# Mutating a minibinder against a YCII-related domain-containing protein

Our target is a YCII-related domain-containing protein from Actinomycetes.

Target sequence: MPFFAVHYTYSEATVPGRDTHRPRHRAWLADQLTAGALVTSGPYTDGSGALLLFRAESAEELRALLADDPFAREQLIDAVRIDEWLPVLGAFTD

Starting binder sequence: SNVSPEFRREARRLKNLIMSALGQRDFAGVEKYSRQLIRPLEEDGQYENAGRLKRLLAAFKERVAQGRAAEAIRNFIRVLNVILDPYL

In silico complex, binder last:
């Protein structure tokens, strides 16, 4: 099953909305981690966005899944980029 | 979340027991204390988080049985914190 690097872009304008919805966003991420779709995630330290590493059958399937993110439902993400990713060295190379 | 001090105290106690069991790879202890936490969550009406903990425990047991204990432990810690952060 392929890996995908998902890059969220945030703006300062969405800080209050993201603060409000962060508990539901984190709960949704936890559900994806429990189900095995989410590998890892975290915000960039400068607040500009987040990296989410997923496993999915396709980018199209993953886009459908990401539409259920409370941040996406509340239109709090300025841009989403999805790149198929191949681990070469280190974790996940087995 | 607005929960009783009694619930918060019990949740903190059980979290500490679960964390200790995870650190010692005491998988039976992880299950035991997690099940003890599910009941007060349900009694307090926290059904979404009770359900989340039940699914987490099931996934944990499956991954441990598959020889993926280190991953299972890491994920358990992360999701348990998400479940309990509103109360602690």

Every structure and outcome here is a computational prediction, and none comes from an assay.

## R63->V

We begin on the binder's helix 3, where R63 hydrogen-bonds to the backbone of target T34. We examine R63->V for binding, and the prediction is a large loss relative to the parent, our best design so far. The mutant has no reliable bound structure, plausibly because a valine side chain cannot donate that hydrogen bond.

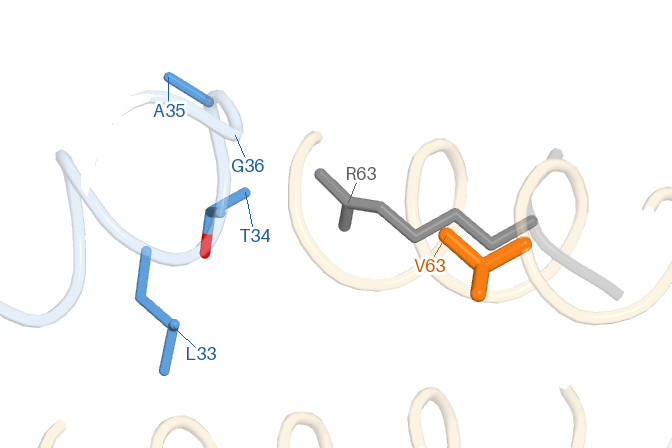
R63->V, with the old side chain in gray, the new one in orange and target L33, T34, A35 and G36 in blue. Throughout, dashed lines are the polar contacts of just the one model drawn; the discussion ignores those that don't recur across predictions.

## R52->I + R55->K + R63->I + V79->L

On helix 3, binder R52 and R55 form salt bridges with target D31, and R63 bonds to target T34. On helix 4, V79 rests against target A30 and L33. Mutating all four likely disfavors complex formation strongly. No clear binding mode emerges. Losing the arginines' polar contacts is a reasonable suspect, but we cannot blame any one mutation.

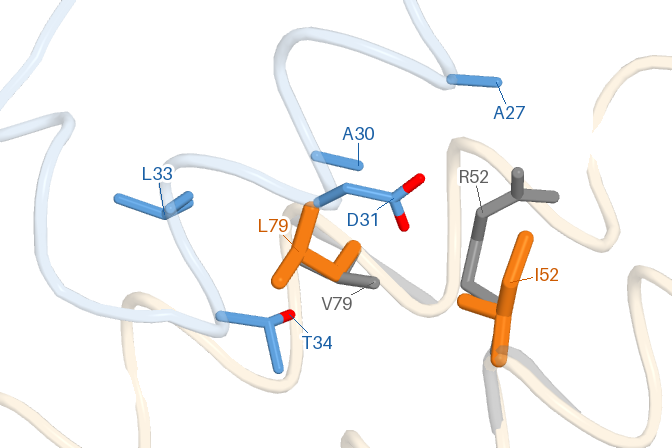
V79->L and R52->I, laid onto the parent's pose, with target A27, A30, D31, L33 and T34.

## R63->I

Now isoleucine replaces the arginine that reaches the backbone of target T34. Taken alone, R63->I may well bind less tightly than the parent. The predicted loss is milder than with valine, though the binder's placement is again uncertain. A somewhat larger hydrophobic group apparently still cannot stand in for the hydrogen bond.

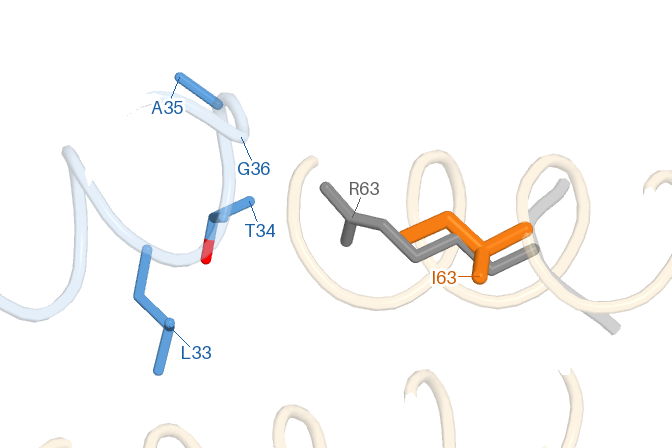
R63->I beside target L33, T34, A35 and G36.

## N75->R

Binder N75, on helix 4, lies against target L33. When we examine N75->R for binding, the computed result is a large loss. We get no trustworthy pose to inspect, but a long, charged side chain may be a poor neighbor for that leucine.

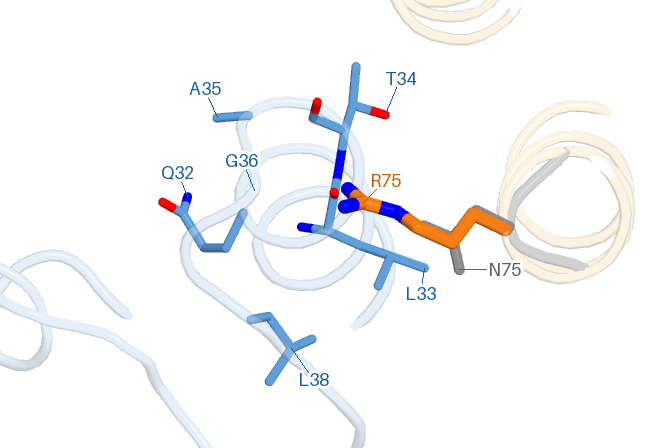
N75->R, laid onto the parent's pose, near target Q32, L33, T34 and L38.

## R52->K + R55->H + L56->E + V79->M

This mutant changes both arginines that pair with target D31, along with binder L56, which grazes target T34, and binder V79, which meets target A30 and L33. The combination likely disfavors complex formation by a wide margin, and its geometry is unresolved. Weakening the positive charge and adding an acid near the target's aspartate could hurt, though the four effects are entangled.

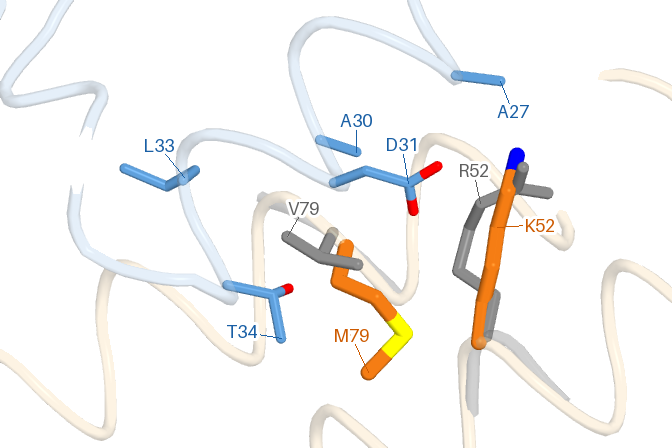
V79->M and R52->K, laid onto the parent's pose, with target A27, A30, D31, L33 and T34.

## V82->Y

Binder V82, on helix 4, nestles against target R26, A27 and A30. On its own, V82->Y is predicted to bind far less tightly than the parent. No convincing complex comes out. Alanines let a partner helix approach closely, so there may be no room for a tyrosine ring.

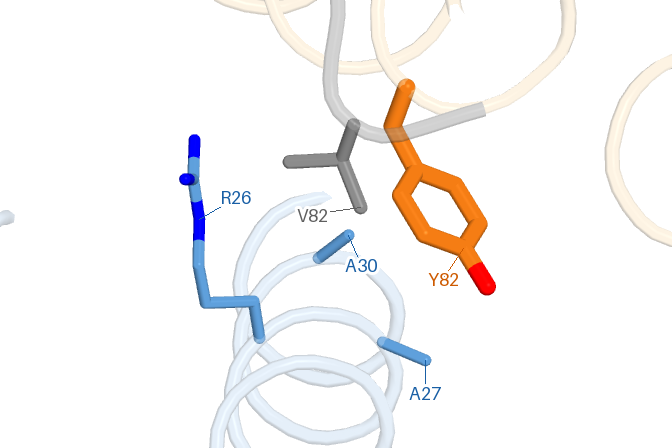
V82->Y facing target R26, A27 and A30.

## R52->P

Here proline replaces binder R52, a salt-bridge partner of target D31. We examine binding, and the prediction is a gain, so this mutant becomes the parent.

P52 sits against target A27. Binder L56 now presses on target T34, binder N75 trades its packing for a hydrogen bond to the backbone of target L33, and binder V82 leaves target A30 while its backbone bonds to target R26. Proline often disrupts helices, but here its compact ring may allow a seating that repays the lost salt bridge.

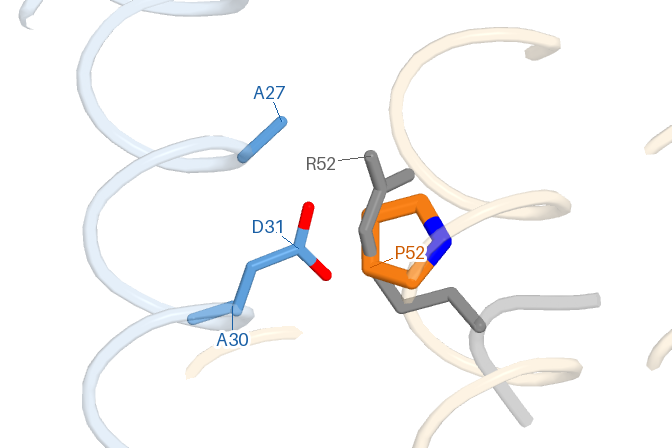
R52->P with target A27, A30 and D31.

## V79->H

With P52 in place, we turn to binder V79, the neighbor of target A30 and L33. V79->H likely disfavors complex formation severely. The binder cannot be placed with confidence, and my inference is that a bigger, more polar ring suits this hydrophobic patch poorly.

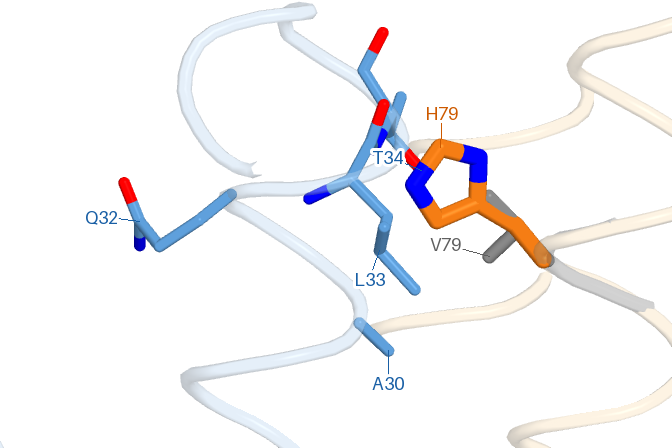
V79->H, laid onto the parent's pose, near target A30, Q32, L33 and T34.

## P52->E

Binder P52, which touches target A27, becomes glutamate. Taken alone, this mutant may well bind far less tightly than the parent. The prediction offers no dependable pose, although repulsion between the new acid and nearby target D31 would make chemical sense.

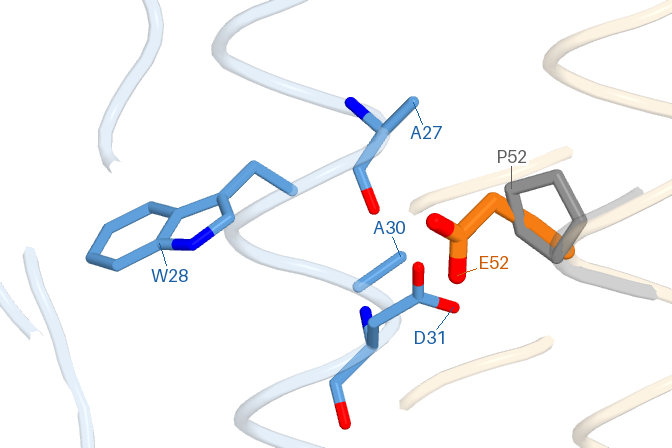
P52->E, laid onto the parent's pose, near target A27, W28, A30 and D31.

## L56->K

In this parent, L56 on helix 3 leans on target T34. Examining L56->K for binding, we find a large predicted loss. The bound arrangement is unclear. Leucine can cover threonine's methyl group, whereas lysine probably brings a charge that is costly to bury, even with target D31 in the neighborhood.

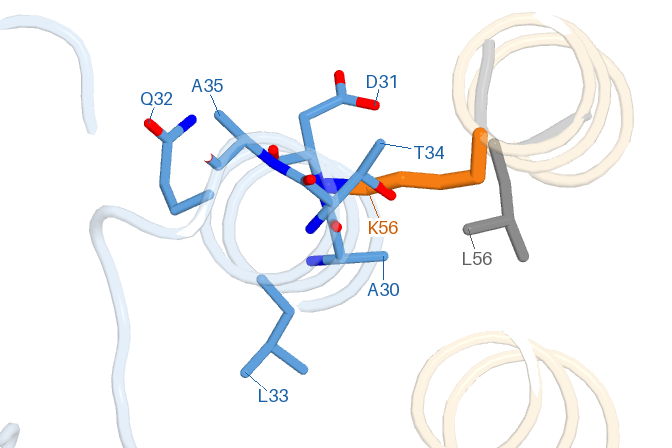
L56->K, laid onto the parent's pose, near target A30, D31, L33 and T34.

## P52->M

Next, methionine takes the place of binder P52 opposite target A27. P52->M likely disfavors complex formation heavily, and no well-defined complex results. Hydrophobicity alone seems not to reproduce what proline does here; its shape or its constraint on the backbone may matter more.

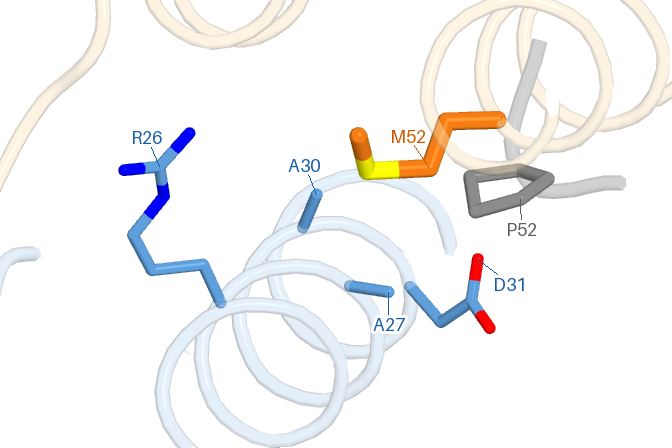
P52->M with target R26, A27, A30 and D31.

## N75->D

Binder N75 currently hydrogen-bonds to the backbone of target L33. By itself, N75->D is expected to bind much less tightly than the parent. Without a credible pose, we reason from chemistry: aspartate is about the same size but lacks the amide donor, and its charge would sit badly beside a backbone carbonyl.

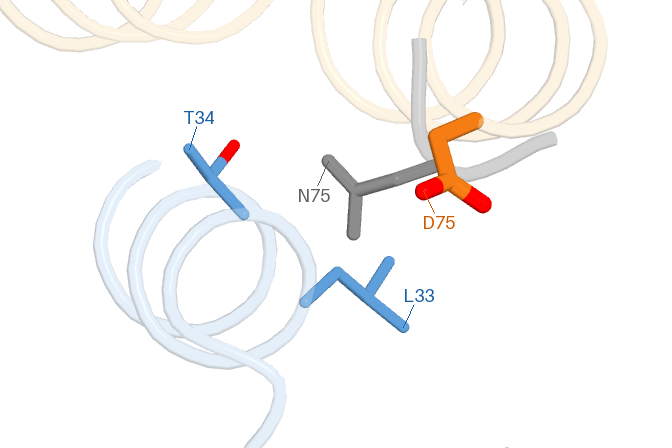
N75->D beside target L33 and T34.

## R63->P

We return to binder R63 and its hydrogen bond to the backbone of target T34, this time with proline. The computed result for binding is a large loss, with no settled position on the target. Like valine and isoleucine, proline has no side-chain donor, and it may also distort helix 3.

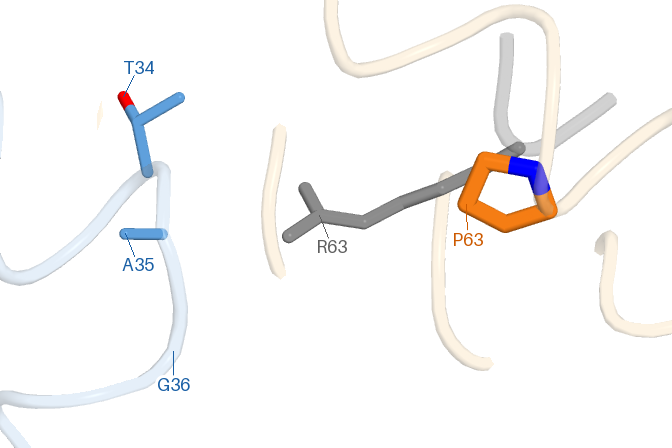
R63->P, laid onto the parent's pose, near target T34, A35 and G36.

## P86->W

Binder P86, near the end of helix 4, touches target R26. P86->W likely favors complex formation, and we carry it forward alongside P52.

The tryptophan spans target R26 and A30. Binder E48 picks up target P23, and binder N75 adds a hydrogen bond to the backbone of target T34. Meanwhile, binder V79 loses target A30, and binder V82 loses its bond to target R26. The broad ring may help by covering more surface.

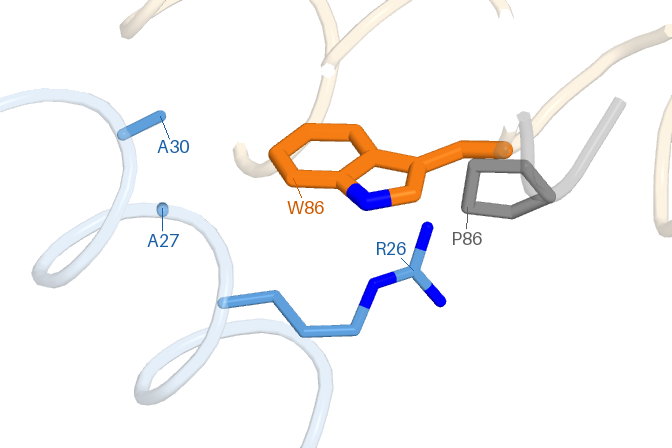
P86->W facing target R26, A27 and A30.

## R78->L

Binder R78, on helix 4, hydrogen-bonds to the backbone of target V39. Taken alone, R78->L may well bind more tightly than the parent, and on that prediction it joins P52 and W86.

The leucine only brushes target L33, so the contacts do not really explain the gain. Perhaps a nonpolar side chain is easier to accommodate there than a charged one.

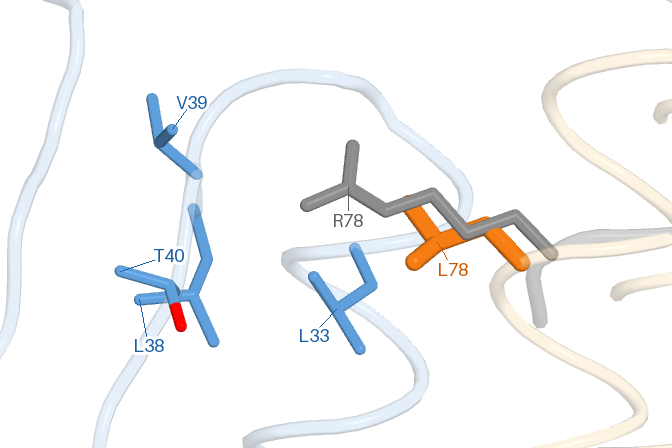
R78->L with target L33, L38, V39 and T40.

## P52->V + R63->K + V82->I + Y87->F

In the current parent, P52 meets target A27, R63 bonds to the backbone of target T34, and V82 now lies against target L33. Binder Y87, on helix 4, has no lasting target contact. We examine the quadruple mutant for binding, and the prediction is a large loss. Its pose is undetermined. Several swaps look conservative, yet changes in reach and bulk may add up, and we cannot say which matters.

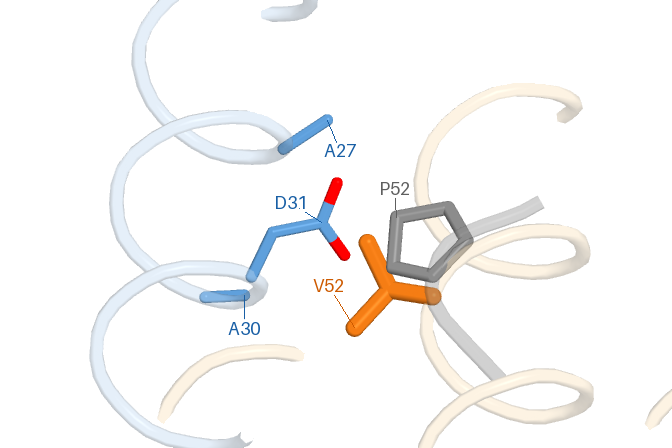
P52->V with target A27, A30 and D31.

## P52->R

Now binder P52, against target A27, goes back to arginine while L78 and W86 stay. P52->R likely disfavors complex formation strongly, so the parent keeps its proline.

The arginine contacts target A27 and D31 and restores the salt bridge, but the binder shifts. Its N75 and L78 settle on target L33, and its V79 on target A30. It gives up the N75 hydrogen bond to target L33, along with the packing of E48 on target R24 and of R55 on target D31. The salt bridge apparently cannot pay for that rearrangement.

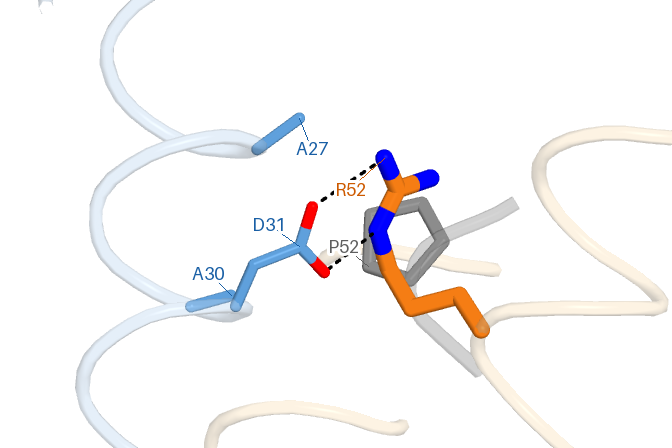
P52->R with target A27, A30 and D31.

## P52->R + N75->I + L78->I + W86->P

This mutant combines the same change opposite target A27 with three on helix 4. There, binder N75 bonds to the backbone of target L33 and T34, binder L78 skims target L33, and binder W86 rests on target R26. Together, the four mutations are predicted to give tighter binding, and this becomes the parent.

R52 again touches target A27 and pairs with target D31. Both isoleucines press against target L33, while P86 makes no persistent contact. Binder R63 adds a hydrogen bond to the backbone of target L33, V79 moves from target L33 to A30, and V82 gains target A27. Binder E48 and R55 lose their packing on target R24 and D31.

Since P52->R alone fares so badly, the other three mutations collectively make the difference. The isoleucines may stabilize a seating that suits the arginine, but we cannot separate their effect from that of W86->P.

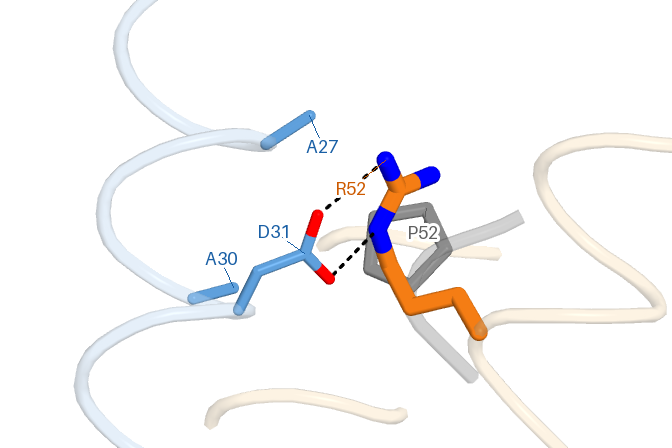
P52->R within the quadruple mutant, with target A27, A30 and D31.

## R52->N

Binder R52, lying across target A27 and salt-bridged to target D31, becomes asparagine. Examined for binding, the mutant shows a large predicted loss, and the parent stands. N52 scarcely reaches either residue, and binder V82 loses target A27. In this setting, arginine's length and charge both seem useful.

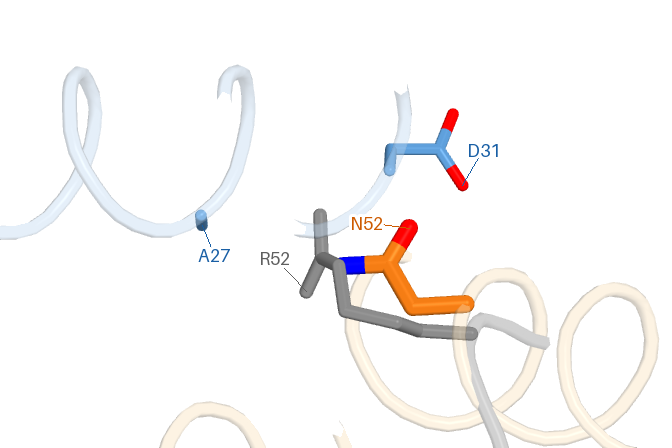
R52->N beside target A27 and D31.

## What this target wants from a binder

The best design overall is the P52->R + N75->I + L78->I + W86->P mutant: SNVSPEFRREARRLKNLIMSALGQRDFAGVEKYSRQLIRPLEEDGQYENAGRLKRLLAAFKERVAQGRAAEAIRIFIIVLNVILDPYL

Positions 52 and 86 have returned to their starting residues, so the net change is just N75->I + R78->I. This design is predicted to bind far better than the start, and its interface is modelled with confidence.

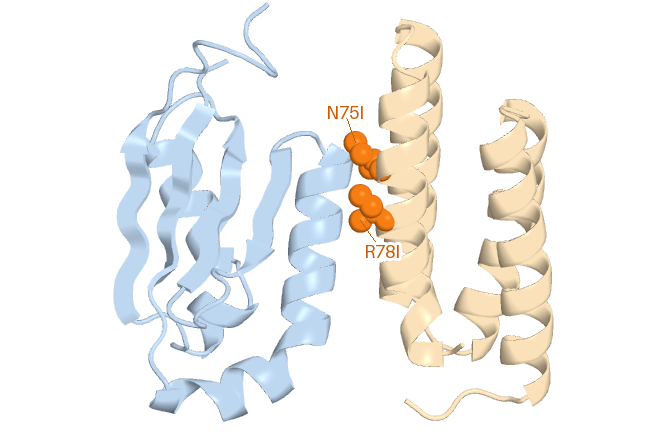
The whole final complex, with the target in pale blue, the binder in pale orange and the side chains that differ from the start as orange spheres.

The predictions favor two kinds of chemistry along the target helix that runs through R26 to A35. Binder helix 3 supplies long, positive side chains: R52 and R55 pair with target D31, and R63 donates hydrogen bonds to the backbone of target L33 and T34. Among them, L56 covers target T34. Binder helix 4 supplies compact, branched hydrophobic residues, with I75 and I78 on target L33, V79 on target A30, and V82 on target A27 and A30.

They disfavor removing the donor at binder position 63, placing a charge at 56 or 75, and putting histidine at 79 or tyrosine at 82. At 52, glutamate, methionine and asparagine all fare badly, while the choice between proline and arginine depends on context. Proline is preferred in the designs that retain N75, and arginine works well alongside I75, I78 and P86. So the predictions favor choosing the residues of the two helices together.